Minibinder mutants against a Nisaea DUF4347 domain-containing protein

The target is a DUF4347 domain-containing protein from Nisaea.

Target sequence: MMHAFPVARPSSISSIASSTLFFVDQEVPNPEKILSGLNRGTIVKRLPRTGDALDAIASFAEIRTAPVERIVILSHGSAGSLRLSGQEIDSTALRDAGGALSRIRDALAPDAEIVLMSCATGASTSGRTFLRVLGIMTGATVKAADADIGKTADWEALPSAAILVGKTALASYPHRLGGRTTSGPL

Starting binder: MFDDNKYYIFPKNASPEEQRERREKSIKILKEAAKEEDNPELKEFLERIIKFLEEIQKEEAKLAQ

Folding the sequences together gives this model.
């Protein structure tokens, strides 16, 4: 009937406590459609609506009790840029964020990766530069899409997404994660 | 010395050969980017990273003699 240590019953959940931190930017529409597909034990954190998103990521990562094996950032993106906490984060922003990026690096496991779940952040020369700078400054392997992802249901530009979230949740996600555009007259 | 940029070269678990190859790829990509960069402050930053990586490559070549 009752086990001697019921708190330890879901030990596979608690003891495997996720080494994956999944950050969600607040401008991502209907994020629950992606979040519902996450592996159990993934730690989800919403980024602040405004302010220094890289500092927020660093602060959350450095208080973990074990090295972080994966950081995932779900946000809007464009070539060489992420839209985080109301700001565009590009290579210039990375240059100026050395303190936060160093703190992220110190929190990461030796073989850690950063996955950018955003449209086209790895596209063009600016995208390749952004990923290289981010990887050099954090020590992580950086994975990102070099094309749009989301509403087209074609997440092939970011194969890691299917592993992290699952194909069913991704296929049902109804939005693109591209850069913000002003509505045109048509 | 390249301490004011707080760079991390690559994961510690990569072999020395893999780290060297990743540095070579990074140098090539960043040189291409710096050549096309119109923002002088970002261009300077990229060039500092390139120089840092090239110095590591030179130092490793000396140790392998």
């Amino acid at each position: 009937m009752m086990h001697a240590f019921p708190v330890a019953r879901p030990s596979s959940i608690s003891s495997i406590a996720s080494s994956t931190l999944f950050f969600v930017d607040q401008e991502v529409p209907n994020p629950e459609k992606i979040l519902s597909g996450l592996n159990r034990g993934t730690i989800v954190k919403r980024l602040p609506r405004t302010g220094d998103a890289l500092d927020a990521i660093a602060s959350f990562a450095e208080i973990r009790t074990a090295p972080v094996e994966r950081i995932v950032i779900l946000s809007h993106g464009s070539a060489g840029s992420l839209r985080l906490s109301g700001q565009e984060i590009d290579s210039t922003a990375l240059r100026d964020a050395g303190g936060a990026l160093s703190r992220i690096r110190d929190a990461l496991a030796p073989d850690a990766e950063i996955v950018l779940m955003s449209c086209a952040t790895g596209a063009s020369t600016s995208g390749r530069t952004f990923l290289r700078v981010l990887g050099i400054m954090t020590g992580a392997t950086v994975k990102a899409a070099d094309a749009d992802i989301g509403k087209t249901a074609d997440w092939e530009a970011l194969p890691s997404a299917a592993i992290l979230v699952g194909k069913t949740a991704l296929a049902s996600y109804p939005h693109r994660l591209g850069g913000r555009t002003t509505s045109g007259p048509l | 010395m390249f301490d004011d940029n707080k760079y991390y070269i690559f994961p510690k678990n990569a072999s020395p050969e893999e780290q060297r190859e990743r540095r070579e790829k990074s140098i090539k990509i960043l040189k291409e980017a710096a050549k096309e960069e119109d923002n002088p402050e970002l261009k300077e930053f990229l060039e500092r990273i390139i120089k840092f990586l090239e110095e590591i490559q030179k130092e490793e070549a000396k140790l392998a003699q």

All structures and binding effects here come from computation rather than measurement.

Mutant 1. Predicted binding strength for the Arg22Glu variant seems far higher than for the starting design. Arg22, in the binder's first helix, only grazes target Thr141, whereas Glu22 forms a salt bridge with target Arg132. The swap probably helps by taking a positive charge away from that arginine's neighborhood and supplying a favorable partner in its place. This mutant becomes the current lead.

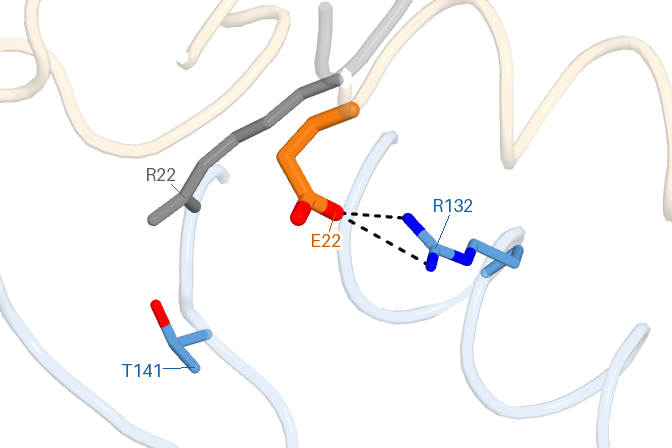
Arg22Glu with target Arg132 and Thr141, showing the old side chain in gray, the new one in orange and target residues in blue. Dashes in these pictures mark polar contacts in a single prediction; the text counts only contacts that most of the models share.

Mutant 2. In silico, Ser26Phe should sharply lower affinity for the target. In the current lead, Ser26 sits one helical turn from Glu22 and hydrogen bonds to target Arg132. With phenylalanine there, the binder cannot be placed reliably on the target. The swap removes the hydroxyl, and the ring is probably too bulky for a position so close to the arginine. Ser26 stays.

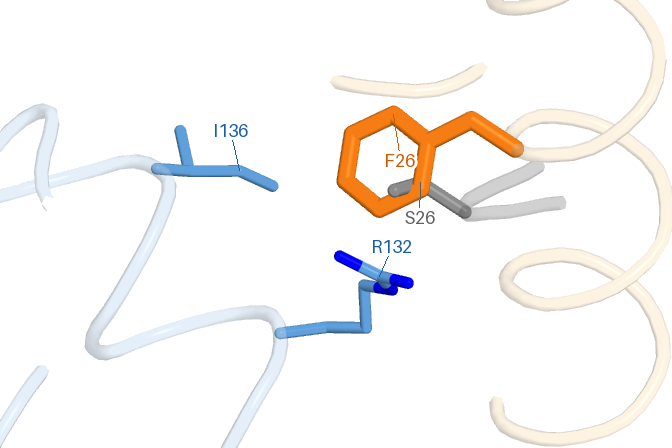
Ser26Phe with target Arg132 and Ile136.

Mutant 3. The Leu53Lys variant's computed affinity declines steeply relative to the current lead. Leu53, in the binder's second helix, makes only glancing contact with target Ile136, yet the lysine mutant has no dependable bound arrangement. So light a contact hardly explains the loss. A charge may be unwelcome beside this nonpolar patch, or the leucine may support the binder's own fold. The swap is dropped.

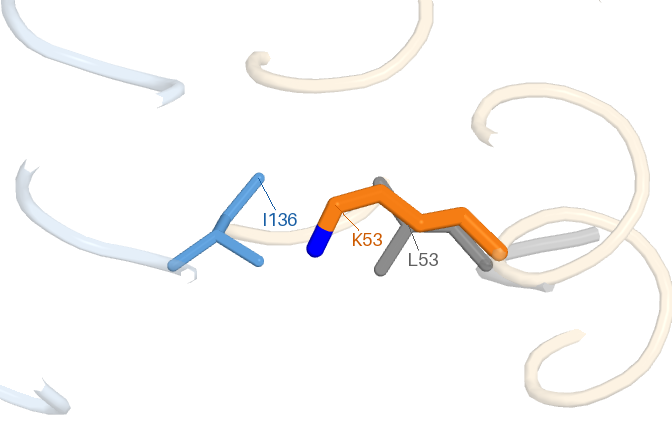
Leu53Lys, laid onto the earlier design's pose, with target Ile136.

Mutant 4. For Ala33Glu, the predicted consequence is that binding worsens greatly. Ala33, in the binder's first helix, rests its methyl group against target Thr129, while the glutamate mutant finds no convincing position on the target. The two helices likely approach too closely here to admit a long, charged side chain. The current lead is unchanged.

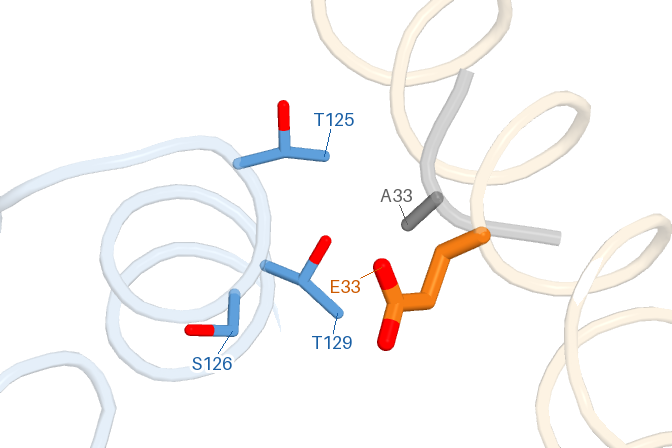
Ala33Glu with target Thr125, Ser126 and Thr129.

Mutant 5. Looking at Glu41Asn, the modelled binding verdict is unfavorable. Glu41, in the binder's second helix, forms a salt bridge with target Arg95, which the shorter, neutral asparagine scarcely reaches. Binder Leu46 also loses its packing against target Thr129. The cost need not come from the missing charge: asparagine is a poor helix former and may disturb how this helix sits. Glu41 is kept.

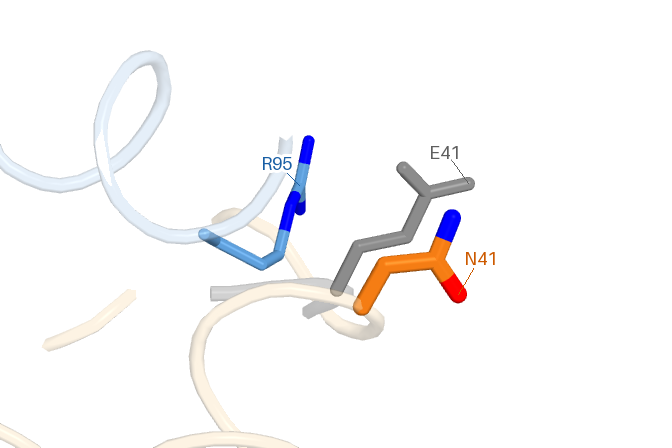
Glu41Asn with target Arg95.

Mutant 6. Under Tyr8His, binding to the target is predicted to be preserved. Tyr8, in a binder loop, brushes target Arg105, Gly135, Ile136 and Gly139. Histidine lies against Arg105 and hydrogen bonds to it. The new bond brings no clear advantage, perhaps because it only makes up for the larger ring's scattered contacts. The current lead retains Tyr8.

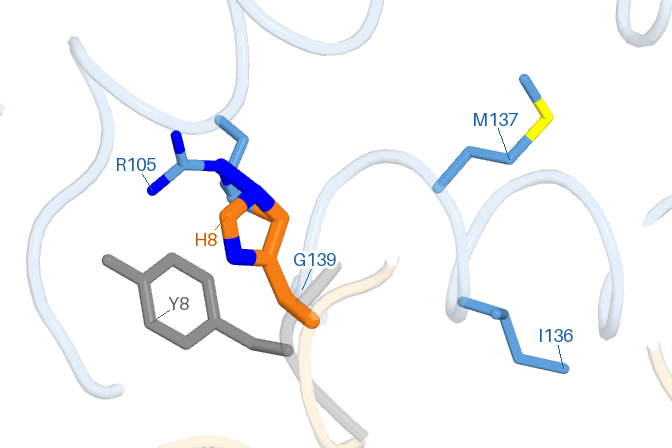
Tyr8His with target Arg105, Ile136, Met137 and Gly139.

Mutant 7. Computed binding strength for the Leu46Asn variant seems far lower than for the current lead. Leu46, in the binder's second helix, packs against target Thr129, and asparagine keeps only a trace of that contact. Binder Ile49 gains packing on target Val133, which does not compensate. A polar amide is probably a poor substitute for leucine where the helices meet and water is largely excluded. Leu46 stays.

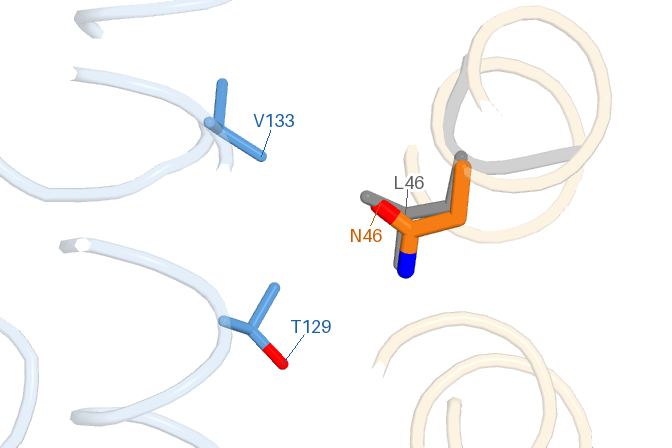
Leu46Asn with target Thr129 and Val133.

Mutant 8. In silico, Tyr7Ile should not appreciably alter affinity for the target. Tyr7, in the binder's N-terminal loop, lies against target Ile136 and Met137, while isoleucine makes no consistent contact with the target. Losing that packing at little cost suggests that this tyrosine is not a main anchor. The swap is not carried forward.

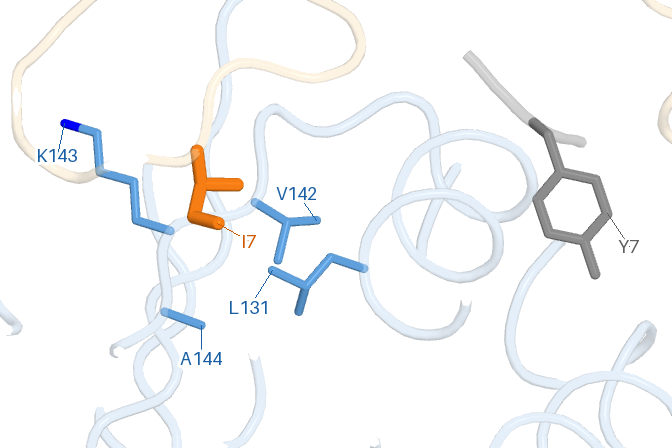
Tyr7Ile, with the old binder laid onto the new pose, beside target Leu131, Val142, Lys143 and Ala144.

Mutant 9. In silico, the Phe45Ile variant's affinity falls far below that of the current lead. Phe45 extends from the binder's second helix to pack against target Arg95, Val133 and Met137, spanning two target helices. With isoleucine, no trustworthy binding mode emerges. Hydrophobicity alone appears insufficient, as the smaller, branched side chain probably cannot cover the surface that the flat ring does. Phe45 is retained.

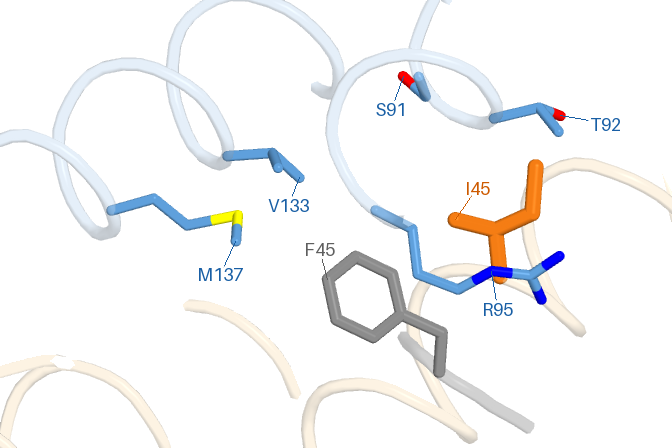
Phe45Ile with target Ser91, Thr92, Arg95, Val133 and Met137.

Mutant 10. With Asn39Tyr, the expected consequence is that binding worsens. Asn39, in the loop joining the binder's helices, lightly touches target Thr92. Tyrosine holds no lasting target contact, although binder Lys6 gains a salt bridge with target Asp106. These contacts do not explain the decline; asparagine may simply suit the shape of the turn better. The current lead stands.

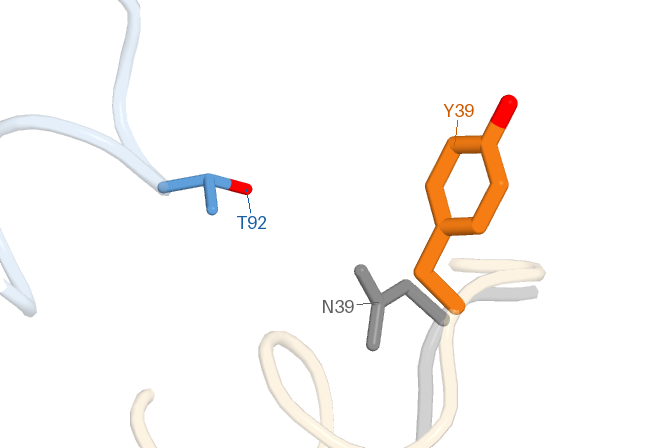
Asn39Tyr with target Thr92.

Mutant 11. Looking at Glu22Gln, the computed verdict on binding is unfavorable. Glutamine has nearly the shape of glutamate but no charge, and the salt bridge from the binder's first helix to target Arg132 becomes a hydrogen bond. Binder Leu30 also loses its packing against target Thr129. For a side chain of this shape, the negative charge seems to make a better partner for the arginine. Glu22 stays.

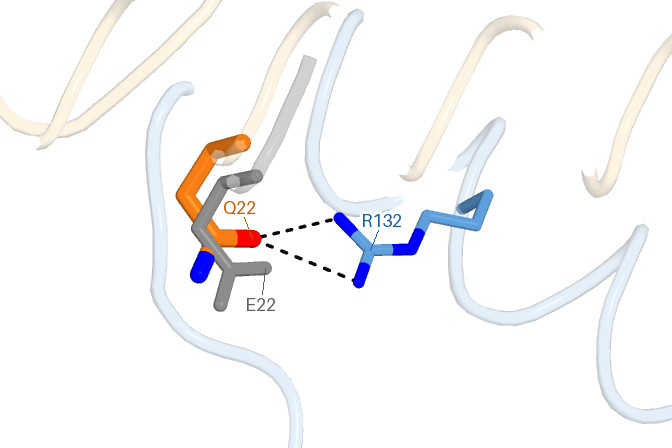
Glu22Gln with target Arg132.

Mutant 12. Under Asn13Ser, predicted binding to the target is improved. Asn13, in the loop before the binder's first helix, only skims target Asp111. Serine hydrogen bonds to that aspartate and adds a backbone hydrogen bond as well. Its short side chain plausibly lets the two loops draw together while the hydroxyl donates to the carboxylate. This mutant, carrying Arg22Glu and Asn13Ser, becomes the current lead.

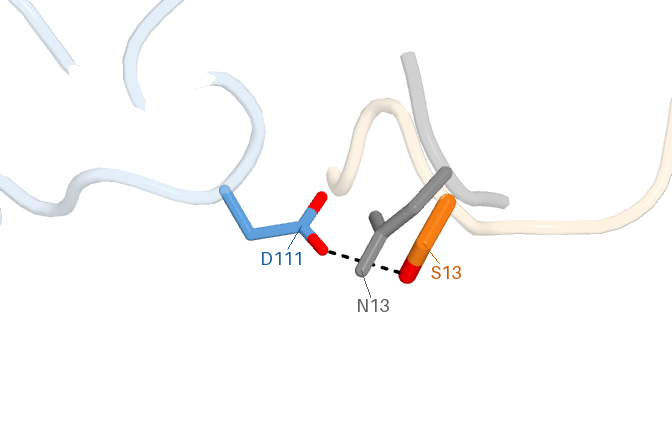
Asn13Ser with target Asp111.

Mutant 13. Modelled binding strength for the Ala33Gly variant seems higher than for the current lead. Binder Ala33 packs against target Thr129, whereas glycine makes only faint contact with target Thr125 and Thr129. The gains appear nearby on the first helix: binder Leu30 packs against target Arg132, and binder Glu36 both leans on and hydrogen bonds to target Thr125. Glycine usually costs helix stability, but removing the methyl may let this helix settle closer, which also fits the large predicted loss with glutamate here. Ala33Gly joins the current lead.

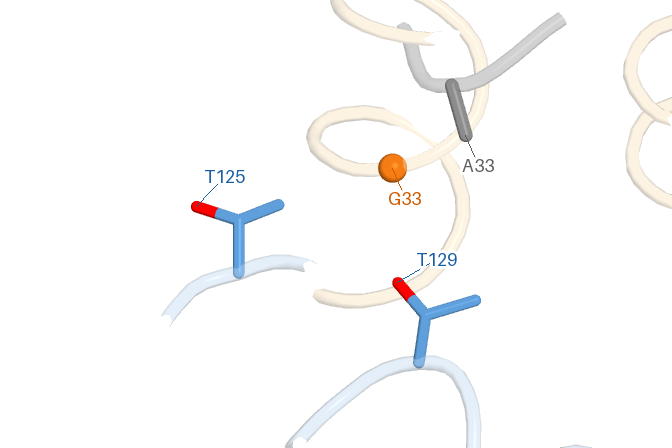
Ala33Gly with target Thr125 and Thr129.

Mutant 14. In silico, Glu22Tyr should leave affinity for the target about the same. Binder Glu22 holds target Arg132 through a salt bridge and a backbone hydrogen bond. Tyrosine packs against the arginine instead, and binder Ser26 gains packing there too. Aromatic rings often pair well with arginine, so this contact may stand in for the charge pair in a way that glutamine's hydrogen bond does not. The current lead keeps Glu22.

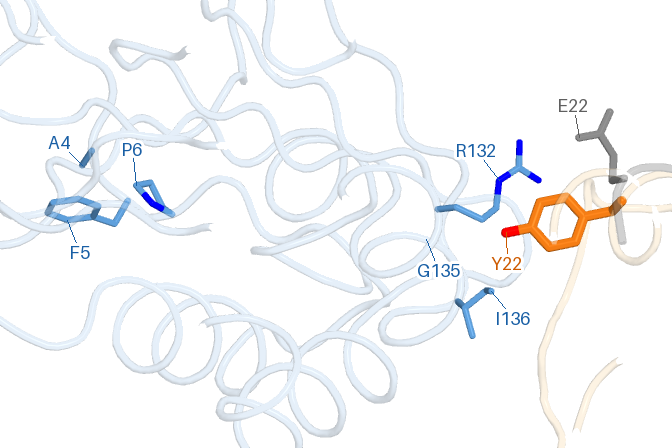
Glu22Tyr with target Ala4, Phe5, Pro6, Arg132, Gly135 and Ile136.

Mutant 15. The Lys25Glu variant's computed affinity is on par with the current lead. At this position in the binder's first helix, lysine and glutamate alike only graze target Arg132, though the binder shifts on the target after the swap. Reversing a charge near the arginine seems to offer little when no close pair forms. Lys25 remains.

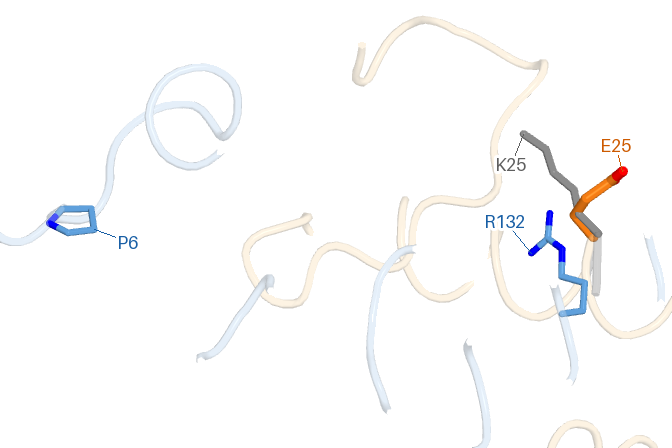
Lys25Glu with target Pro6 and Arg132.

Mutant 16. For Glu41Lys, the predicted consequence is that binding holds. The salt bridge from the binder's second helix to target Arg95 gives way to a marginal contact, while binder Glu32 gains packing against target Thr125. The bridge therefore looks dispensable, at least in this background. Lysine suits a helix better than asparagine does, which may explain their different outcomes, but the two swaps are made on different leads. This one is not adopted.

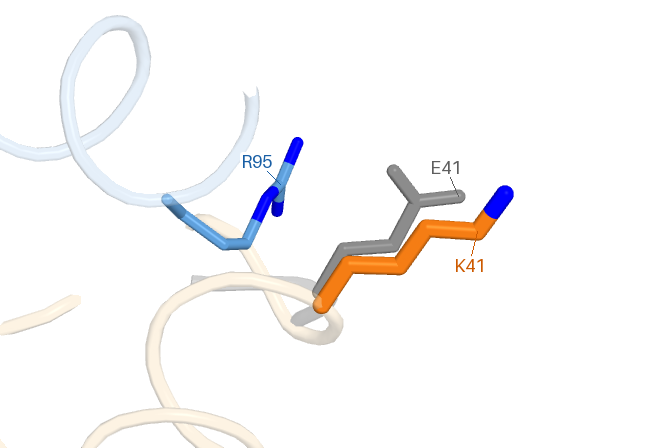
Glu41Lys with target Arg95.

The best design overall is mutant 13, which combines Arg22Glu, Asn13Ser and Ala33Gly. It is predicted to bind far better than the starting design, and its interface is modelled with confidence.

Final binder: MFDDNKYYIFPKSASPEEQREEREKSIKILKEGAKEEDNPELKEFLERIIKFLEEIQKEEAKLAQ

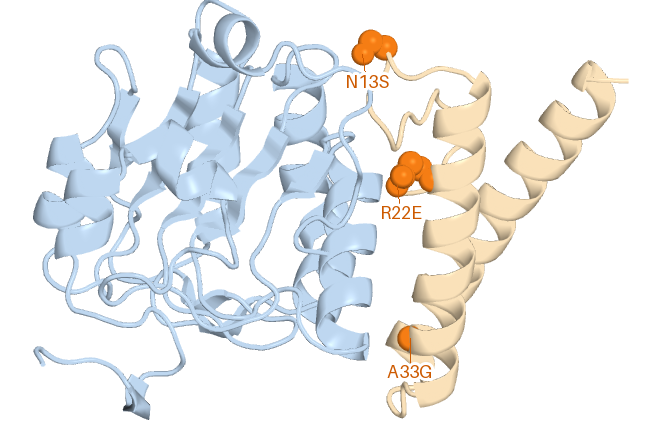
The whole final complex, with the target in pale blue, the binder in pale orange and the side chains that differ from the start as orange spheres.

The predictions favor a binder that surrounds target Arg132 with compatible partners. At binder position 22, glutamate does far better than arginine and better than glutamine, while tyrosine serves about as well as glutamate. Position 26 favors the small, hydrogen-bonding serine over a bulky ring. Where the first helix passes target Thr125 and Thr129, binder position 33 should be as small as possible: glycine is preferred to alanine, and glutamate is strongly disfavored. Serine at binder position 13 adds a polar attachment to target Asp111.

On the binder's second helix, the predictions favor an aromatic Phe45 against target Arg95, Val133 and Met137, a nonpolar Leu46 against target Thr129, and Leu53 near target Ile136. The swaps to avoid here are isoleucine at 45, asparagine at 46 and lysine at 53, with smaller predicted penalties for asparagine at 41 and for tyrosine at loop position 39. Binder positions 7, 8 and 25 tolerate the swaps tried, and 41 tolerates lysine, so a modelled contact gained or lost does not by itself imply a change in predicted affinity.